The target was an Imm7 family immunity protein from Thermomonospora.

Target sequence: MSVRGTSWVCEGVGRPARDGLEHSGRGAGVYQVTGWFVVRASPGDTELAEEGRVHREIAELVGGFGWAGHFQMKVVNGEGFVTVATLTNHRGGEAADLELFLRELCRVAPGSYGLLHEWDDETTEWPGENAFKVYVLARGRVTVREDPFFSPLVPTIEDPYDPTA

Starting minibinder: MSKYDREKLRRILELIAEKGDKLSDEQMEDLVFEAKMIDPNVDLDASKSKEEIMAMAQKALDEIFGN

Modelled complex:
């Protein structure tokens, strides 16, 4: 359901498909996602069995997506932890799985937090094809930011040349 | 396995072994699942009777932490 207090909601985006344009120009586009999430039942105290229930529910959800090792739930240092990473030719079924995952994580496990970086080089929506869109999940809500550090097409990853060093 | 994973596994196994008769079937399934998330090789089986799962948890405690 909608996340109170934000102008952005995952499940409220019944966004128009890009089918018409993508079908006519389908090429080697890029849809890249990377992310990590800590899975917790609630922001407060939680019994072991309740954490187990939440972890089982999320693990079953993620396992059902069929991404194999590219989208998985595990325990890391005593915490429930989800990793996701993939690169495809264009935005497709992976995007729907991610939207469902974020929505269900907010609903089932409001103590969870994490980040998902998304790049779609064919997008016509903010933040554009030369930016990473960052989904910030915390306290049962998702807010969306542009990554302030890097751009995918013209990344600023090289040190400035220093002729006096 | 990290020391945090080992400690959480111990707490889960102790809860099952010591208080399993007070756990619902669903709680038992959830705890067994969590234990296997931490250690896929732990010898627990949620399809068994509650008494059997409790005994398996005690055996796992002894094997992993008692010796």
């Amino acid at each position: 359901m909608s996340v109170r207090g934000t102008s952005w909601v995952c499940e409220g985006v019944g966004r128009p498909a890009r089918d018409g344009l993508e079908h006519s120009g389908r090429g080697a586009g890029v849809y890249q996602v990377t992310g990590w999430f800590v899975v917790r039942a609630s922001p407060g105290d939680t019994e072991l069995a309740e954490e187990g229930r939440v972890h089982r529910e999320i693990a079953e959800l993620v396992g059902g997506f069929g991404w194999a090792g590219h989208f998985q739930m595990k325990v890391v240092n005593g915490e429930g932890f989800v990793t996701v990473a993939t690169l495809t030719n264009h935005r497709g079924g992976e995007a729907a799985d991610l939207e469902l995952f974020l929505r269900e994580l907010c609903r089932v496990a409001p103590g969870s937090y994490g980040l998902l970086h998304e790049w779609d080089d064919e997008t016509t929506e903010w933040p554009g094809e030369n930016a990473f869109k960052v989904y910030v999940l915390a306290r049962g809500r998702v807010t969306v930011r542009e990554d302030p550090f890097f751009s995918p097409l013209v990344p600023t990853i090289e040190d400035p040349y220093d002729p006096t060093a | 396995m990290s020391k945090y994973d080992r400690e959480k596994l111990r707490r889960i196994l102790e809860l099952i072994a010591e208080k399993g008769d007070k756990l619902s079937d669903e709680q038992m399934e959830d705890l067994v699942f969590e234990a296997k998330m931490i250690d896929p090789n732990v010898d627990l089986d949620a399809s068994k009777s509650k008494e059997e799962i409790m005994a398996m948890a005690q055996k796992a405690l002894d094997e992993i932490f008692g010796n």

Every structure and binding outcome described here was computed, not measured.

By the model's reckoning, the E29D/F33Y/E34Y variant was a far weaker binder than the starting design. It had no reliable placement on the target. All three positions lay on binder helix 2, where E29 had formed a salt bridge with target R56, F33 had rested against target H55, R56 and A59, and E34 had hydrogen-bonded to H55. A shorter acid may have missed R56, or the tyrosines may have crowded the target helix.

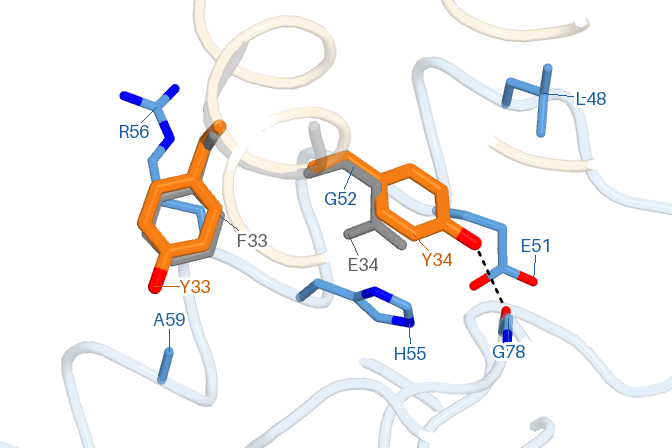
Binder substitutions E34Y and F33Y near target G52, H55, R56 and A59, with old side chains in gray, new ones in orange and target residues in blue. Only one of the repeated predictions is pictured each time, with dashes for its possible hydrogen bonds; the text follows the consensus of the predictions, so the two can differ.

Under D30Y/F33I, predicted binding was far worse, and the model could not settle on a complex. Binder D30 had lain against target G52 and R53 while pairing with R56. Tyrosine removed that charge and added bulk, and isoleucine replaced the flat ring of F33 with a shorter, branched group. Either could have spoiled the fit.

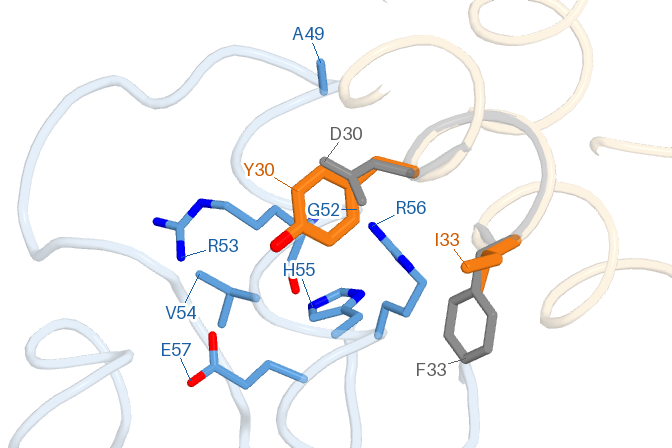
D30Y and F33I laid onto the starting design's pose, near target G52, R53, H55 and R56.

The E34Y/A60S variant was predicted to engage the target far more strongly than the starting design did, and it became the incumbent. Binder Y34 gave up the hydrogen bond to target H55 but packed against E51 as well as G52 and H55. Glycine leaves room on a helix surface that a ring can cover, and removing an acid near E51 may have eased repulsion. Binder K8 lost its packing against target G78, though it kept its hydrogen bond there. S60, on binder helix 3, made no lasting contact, so Y34 was the likelier source of the gain, although it was not tested alone.

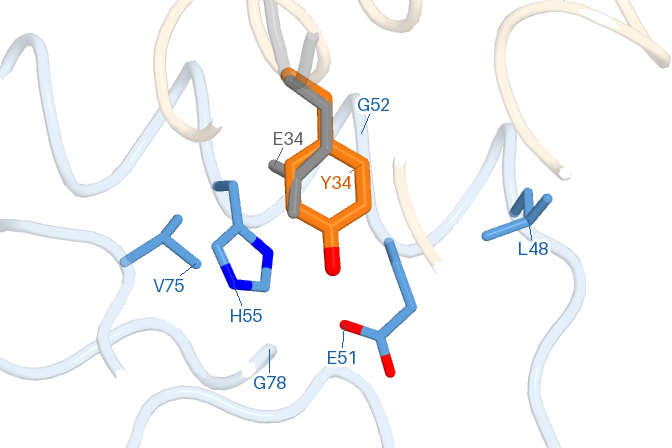
E34Y beside target E51, G52 and H55.

The model rated R11M/F33I a much weaker binder than the incumbent and left its position uncertain. R11, on binder helix 1, had leaned on target L48, a contact that methionine could plausibly have supplied. Suspicion therefore fell more on the loss of the F33 ring from target R56 and A59, a substitution shared with D30Y/F33I.

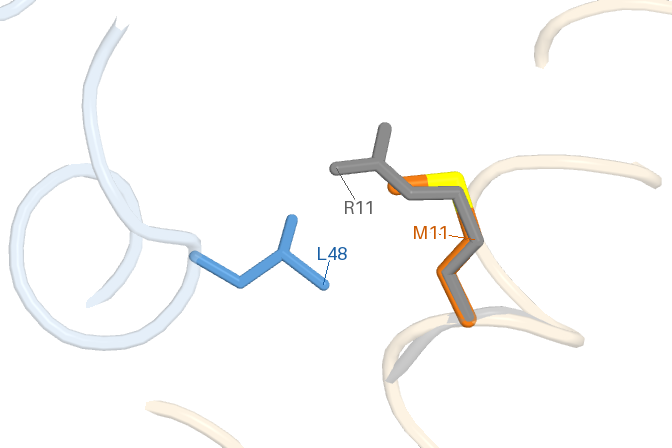
R11M laid onto the incumbent's pose, next to target L48.

With Y34L/M37E, computed binding was worse. Binder L34 touched the same target residues as the tyrosine, though with a smaller side chain. M37 had reached across target H55 and the strand residues M73, K74 and V75, whereas E37 hydrogen-bonded to H55 and kept only V75 on the strand. Elsewhere, binder K8 gained a salt bridge to target E51 and packing on G78, and binder F33 regained H55. These additions apparently did not make up for the lost nonpolar coverage.

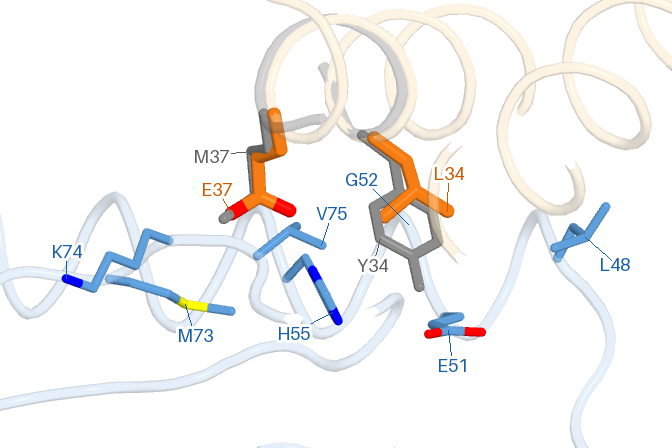
Y34L and M37E among target E51, G52, H55, M73, K74 and V75.

In the model, S2E/D30Q engaged the target far less strongly than the incumbent did, with no dependable binding arrangement. S2, in the binder's N-terminal loop, had hydrogen-bonded to target N77, and the longer glutamate may not have fitted there. Glutamine at binder position 30 could still form hydrogen bonds but had no charge for the salt bridge to target R56.

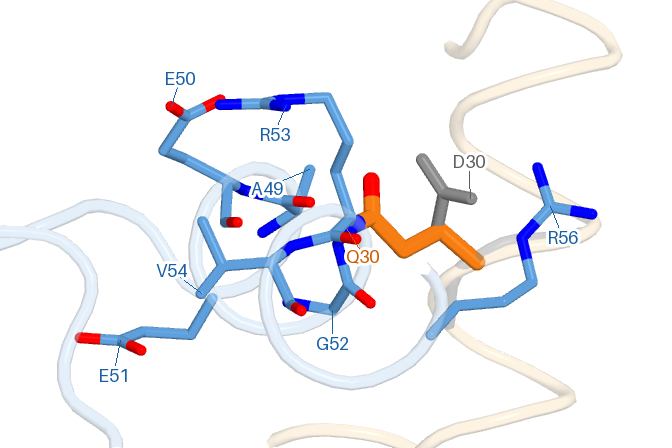
D30Q laid onto the incumbent's pose, near target G52, R53 and R56.

S2R/E29R/L31N came out as a far weaker predicted binder than the incumbent, and its docking was unresolved. Binder E29 had paired with target R56, so arginine there would have set like charges together. Asparagine put a polar amide where binder L31 had covered the nonpolar target residues L48 and A49. The small serine beside target N77 was also gone, leaving several possible causes.

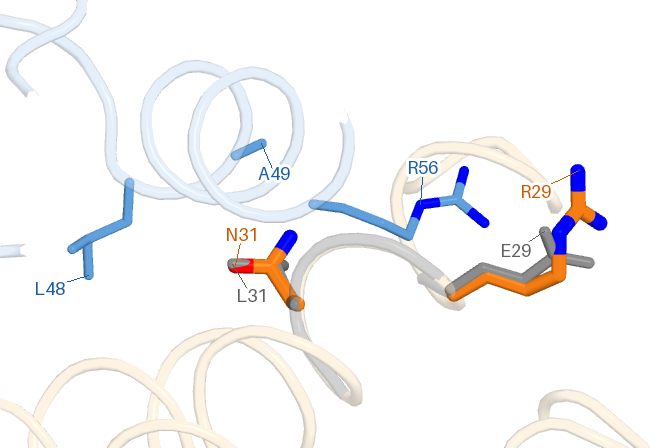
L31N and E29R laid onto the incumbent's pose, with target L48, A49 and R56.

Under R11E/Y34L, modelled binding was worse. Binder E11 only grazed target L48, against which the longer arginine had packed. Binder L34 kept target G52 and H55 but no longer reached E51. Both variants carrying Y34L had now fallen behind, consistent with leucine covering this patch less well than tyrosine, though each had a second substitution.

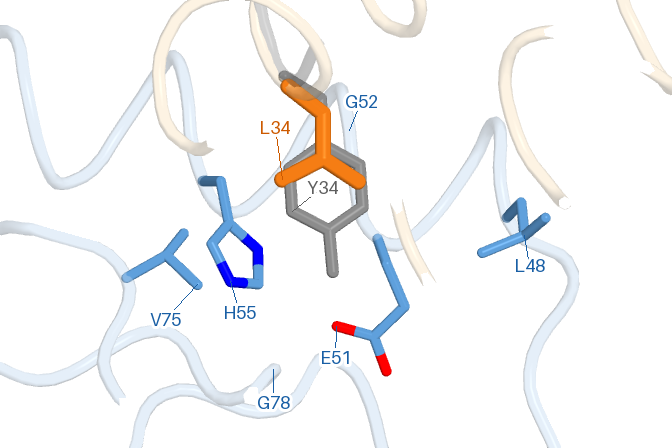
Y34L facing target E51, G52 and H55.

The K8E/R11A/D30E variant was computed to engage the target far less strongly than the incumbent did, and no trustworthy complex emerged. Binder K8 had donated a hydrogen bond to the backbone of target G78, which a glutamate side chain could not do. Alanine at binder position 11 was probably too short to reach target L48. D30E kept the charge, but its extra length may have fitted poorly against target G52 and R53.

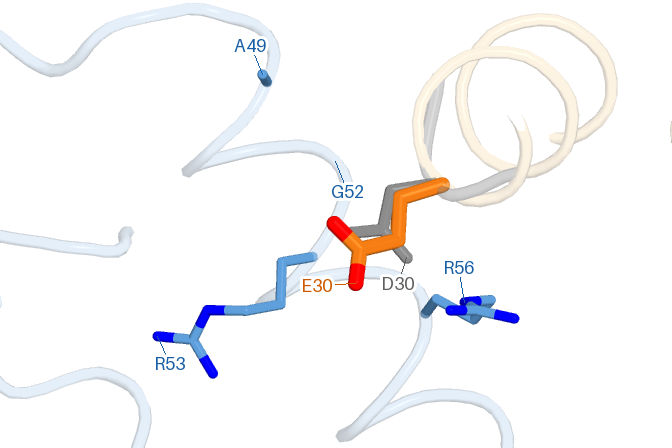
D30E laid onto the incumbent's pose, beside target G52, R53 and R56.

By the model's estimate, E26Q/Q27M/Y34R was a much weaker binder than the incumbent, with no clear seat on the target. Binder E26 had only brushed target R56, and Q27 had rested on target A49. The sharpest chemical change was at binder position 34, where a flexible, positive side chain replaced the ring over a helix bearing target R53 and R56. That may have cost packing and added repulsion.

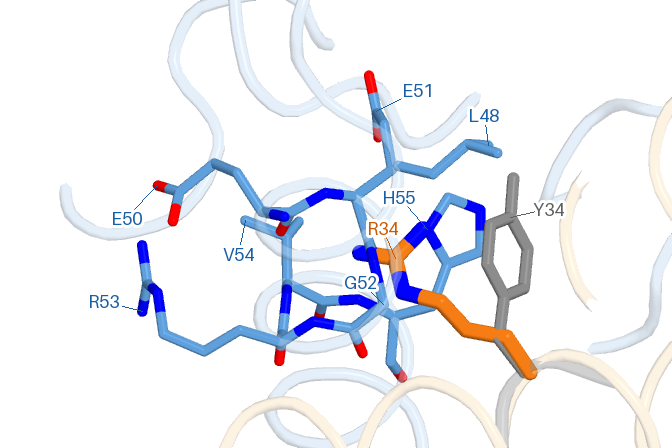
Y34R laid onto the incumbent's pose, near target E51, G52, R53 and H55.

With L15Q/Q27R, predicted binding was far worse and the binder's placement was doubtful. L15, on binder helix 1, had helped surround target L48, and glutamine would be a more polar partner for that leucine. Arginine at binder position 27, previously a contact to target A49, may also have brought positive charge too close to target R53.

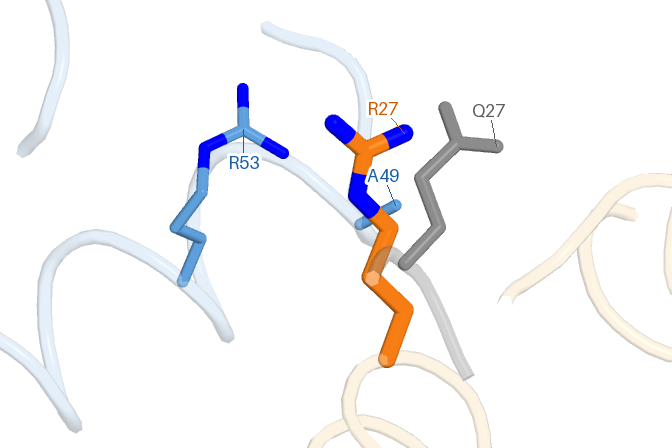
Q27R near target A49 and R53.

K8N/M37W was expected to engage the target far less strongly than the incumbent did, and it yielded no convincing complex. Asparagine was probably too short to reproduce the hydrogen bond from binder K8 to target G78. The slender, flexible binder M37 had fitted between target H55 and the M73 to V75 strand, where a rigid indole may have been too large.

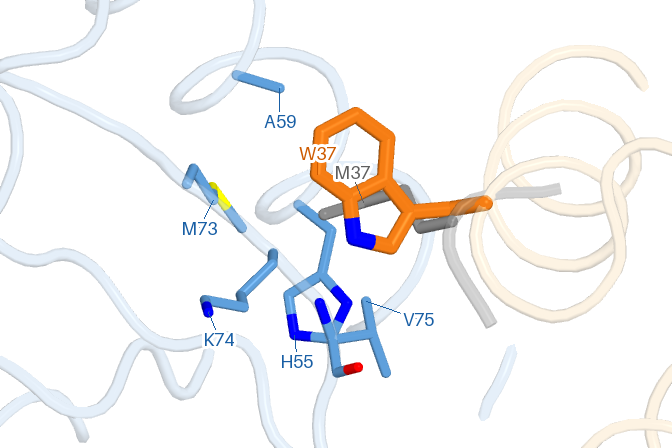
M37W against target H55, M73, K74 and V75.

The model judged E26R/Y34I a far weaker binder than the incumbent and could not place it with confidence. E26R reversed a binder charge on the fringe of target R56. Isoleucine at binder position 34 offered less surface than tyrosine to target E51, G52 and H55, and its branching near the backbone suits a helix less well than leucine's shape does. The two effects could not be separated.

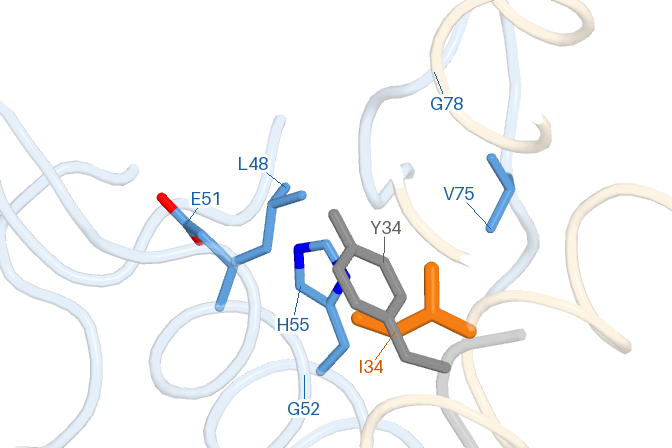
Y34I beside target E51, G52 and H55.

Under K3E/Y4K/E14K, predicted binding was better, and this variant became the incumbent, retaining E34Y/A60S. All three substitutions lay on binder helix 1. K4 packed against target N77 as the tyrosine had, while positions 3 and 14 made no persistent contact before or after. The contacts did not explain the gain. An acid near the start of a helix and a base toward its end can stabilize it, which was one possible contribution.

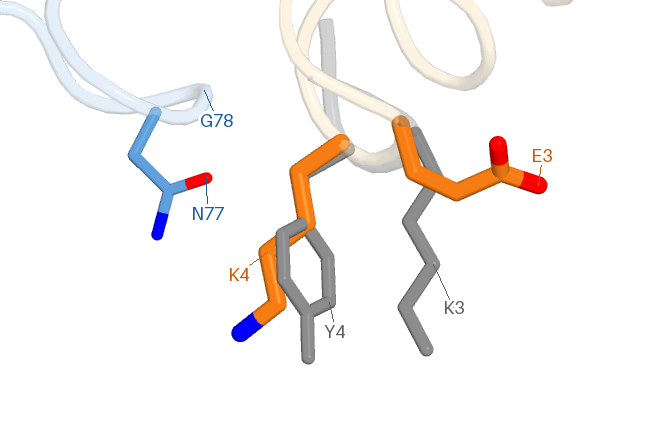
Y4K and K3E near target N77 and G78.

The K4M/D30E variant was modelled as engaging the target far less strongly than the new incumbent did, and its position was undetermined. Binder position 4 had already accommodated both tyrosine and lysine beside target N77, so methionine seemed the milder change. D30E had now appeared in two sharply weaker predictions, suggesting that the site by target G52, R53 and R56 was sensitive to length as well as charge.

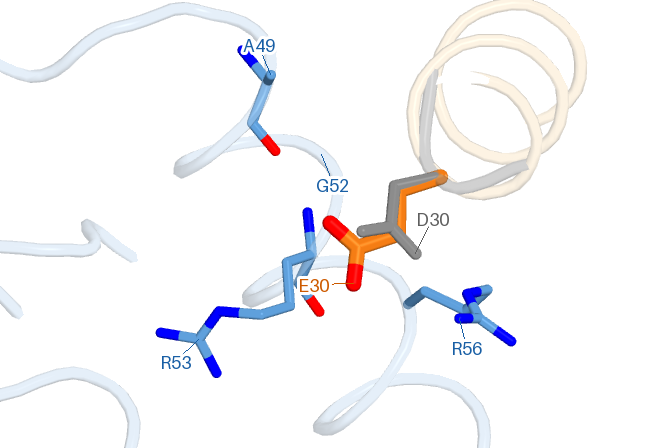
D30E laid onto the new incumbent's pose, with target G52, R53 and R56.

By the model's reckoning, L31E/F33L was a far weaker binder than the incumbent, with no credible docking. Glutamate would have placed a charge against target L48 and A49, where binder L31 had supplied nonpolar contact. Leucine at binder position 33 remained hydrophobic but lacked the ring that had lain on target R56 and A59.

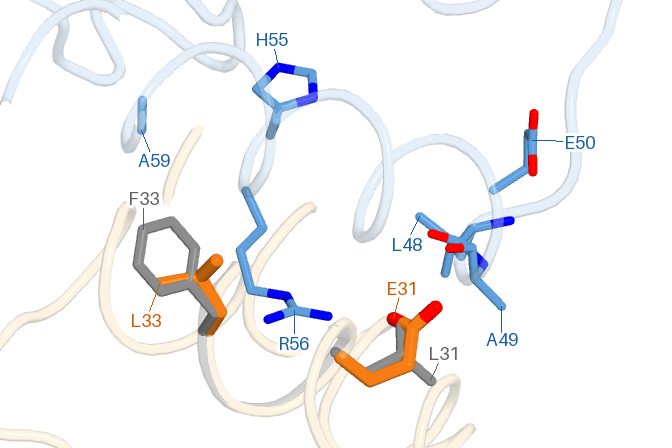
L31E and F33L laid onto the incumbent's pose, near target L48, A49, R56 and A59.

The best design overall carried K3E/Y4K/E14K/E34Y/A60S. It was predicted to bind far better than the starting design, with a confidently modelled interface.

Final sequence: MSEKDREKLRRILKLIAEKGDKLSDEQMEDLVFYAKMIDPNVDLDASKSKEEIMAMAQKSLDEIFGN

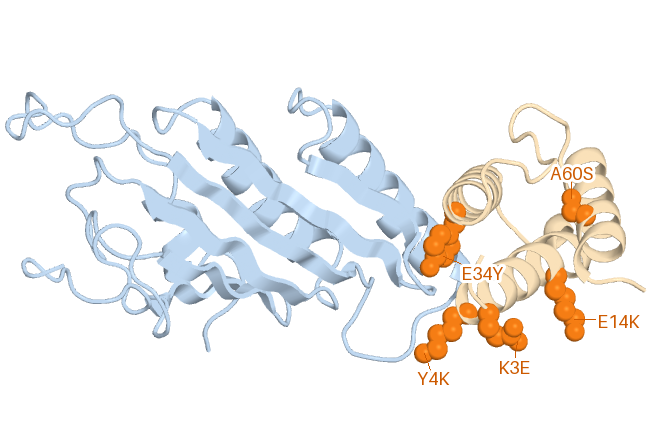
The whole final complex, with the target in pale blue, the binder in pale orange and side chains that differ from the start as orange spheres.

The predictions favored a binder that laid helix 2 along the target helix from L48 to A59, although every preference was inferred from combined substitutions. At the center, they favored tyrosine at binder position 34 over target E51, G52 and H55, phenylalanine at 33 against target R56 and A59, and the acids E29 and D30 paired with R56. Every variant that altered D30 or F33 fared far worse, even when the replacement was chemically similar.

Around that center, the predictions favored nonpolar cover for target L48 from binder I12, L15, L31 and the long stem of R11, with binder Q27 and L31 on target A49. Flexible M37 suited the space between target H55 and the strand, and binder I38 added packing on V75. The target's N77 and G78 loop took hydrogen bonds from binder S2, D5 and K8. The changes to avoid, by these predictions, were positive charge facing target R56, polar or charged groups against L48, aliphatic or basic replacements for Y34, a charged or bulky residue at binder position 37, and loss of the long donor at position 8.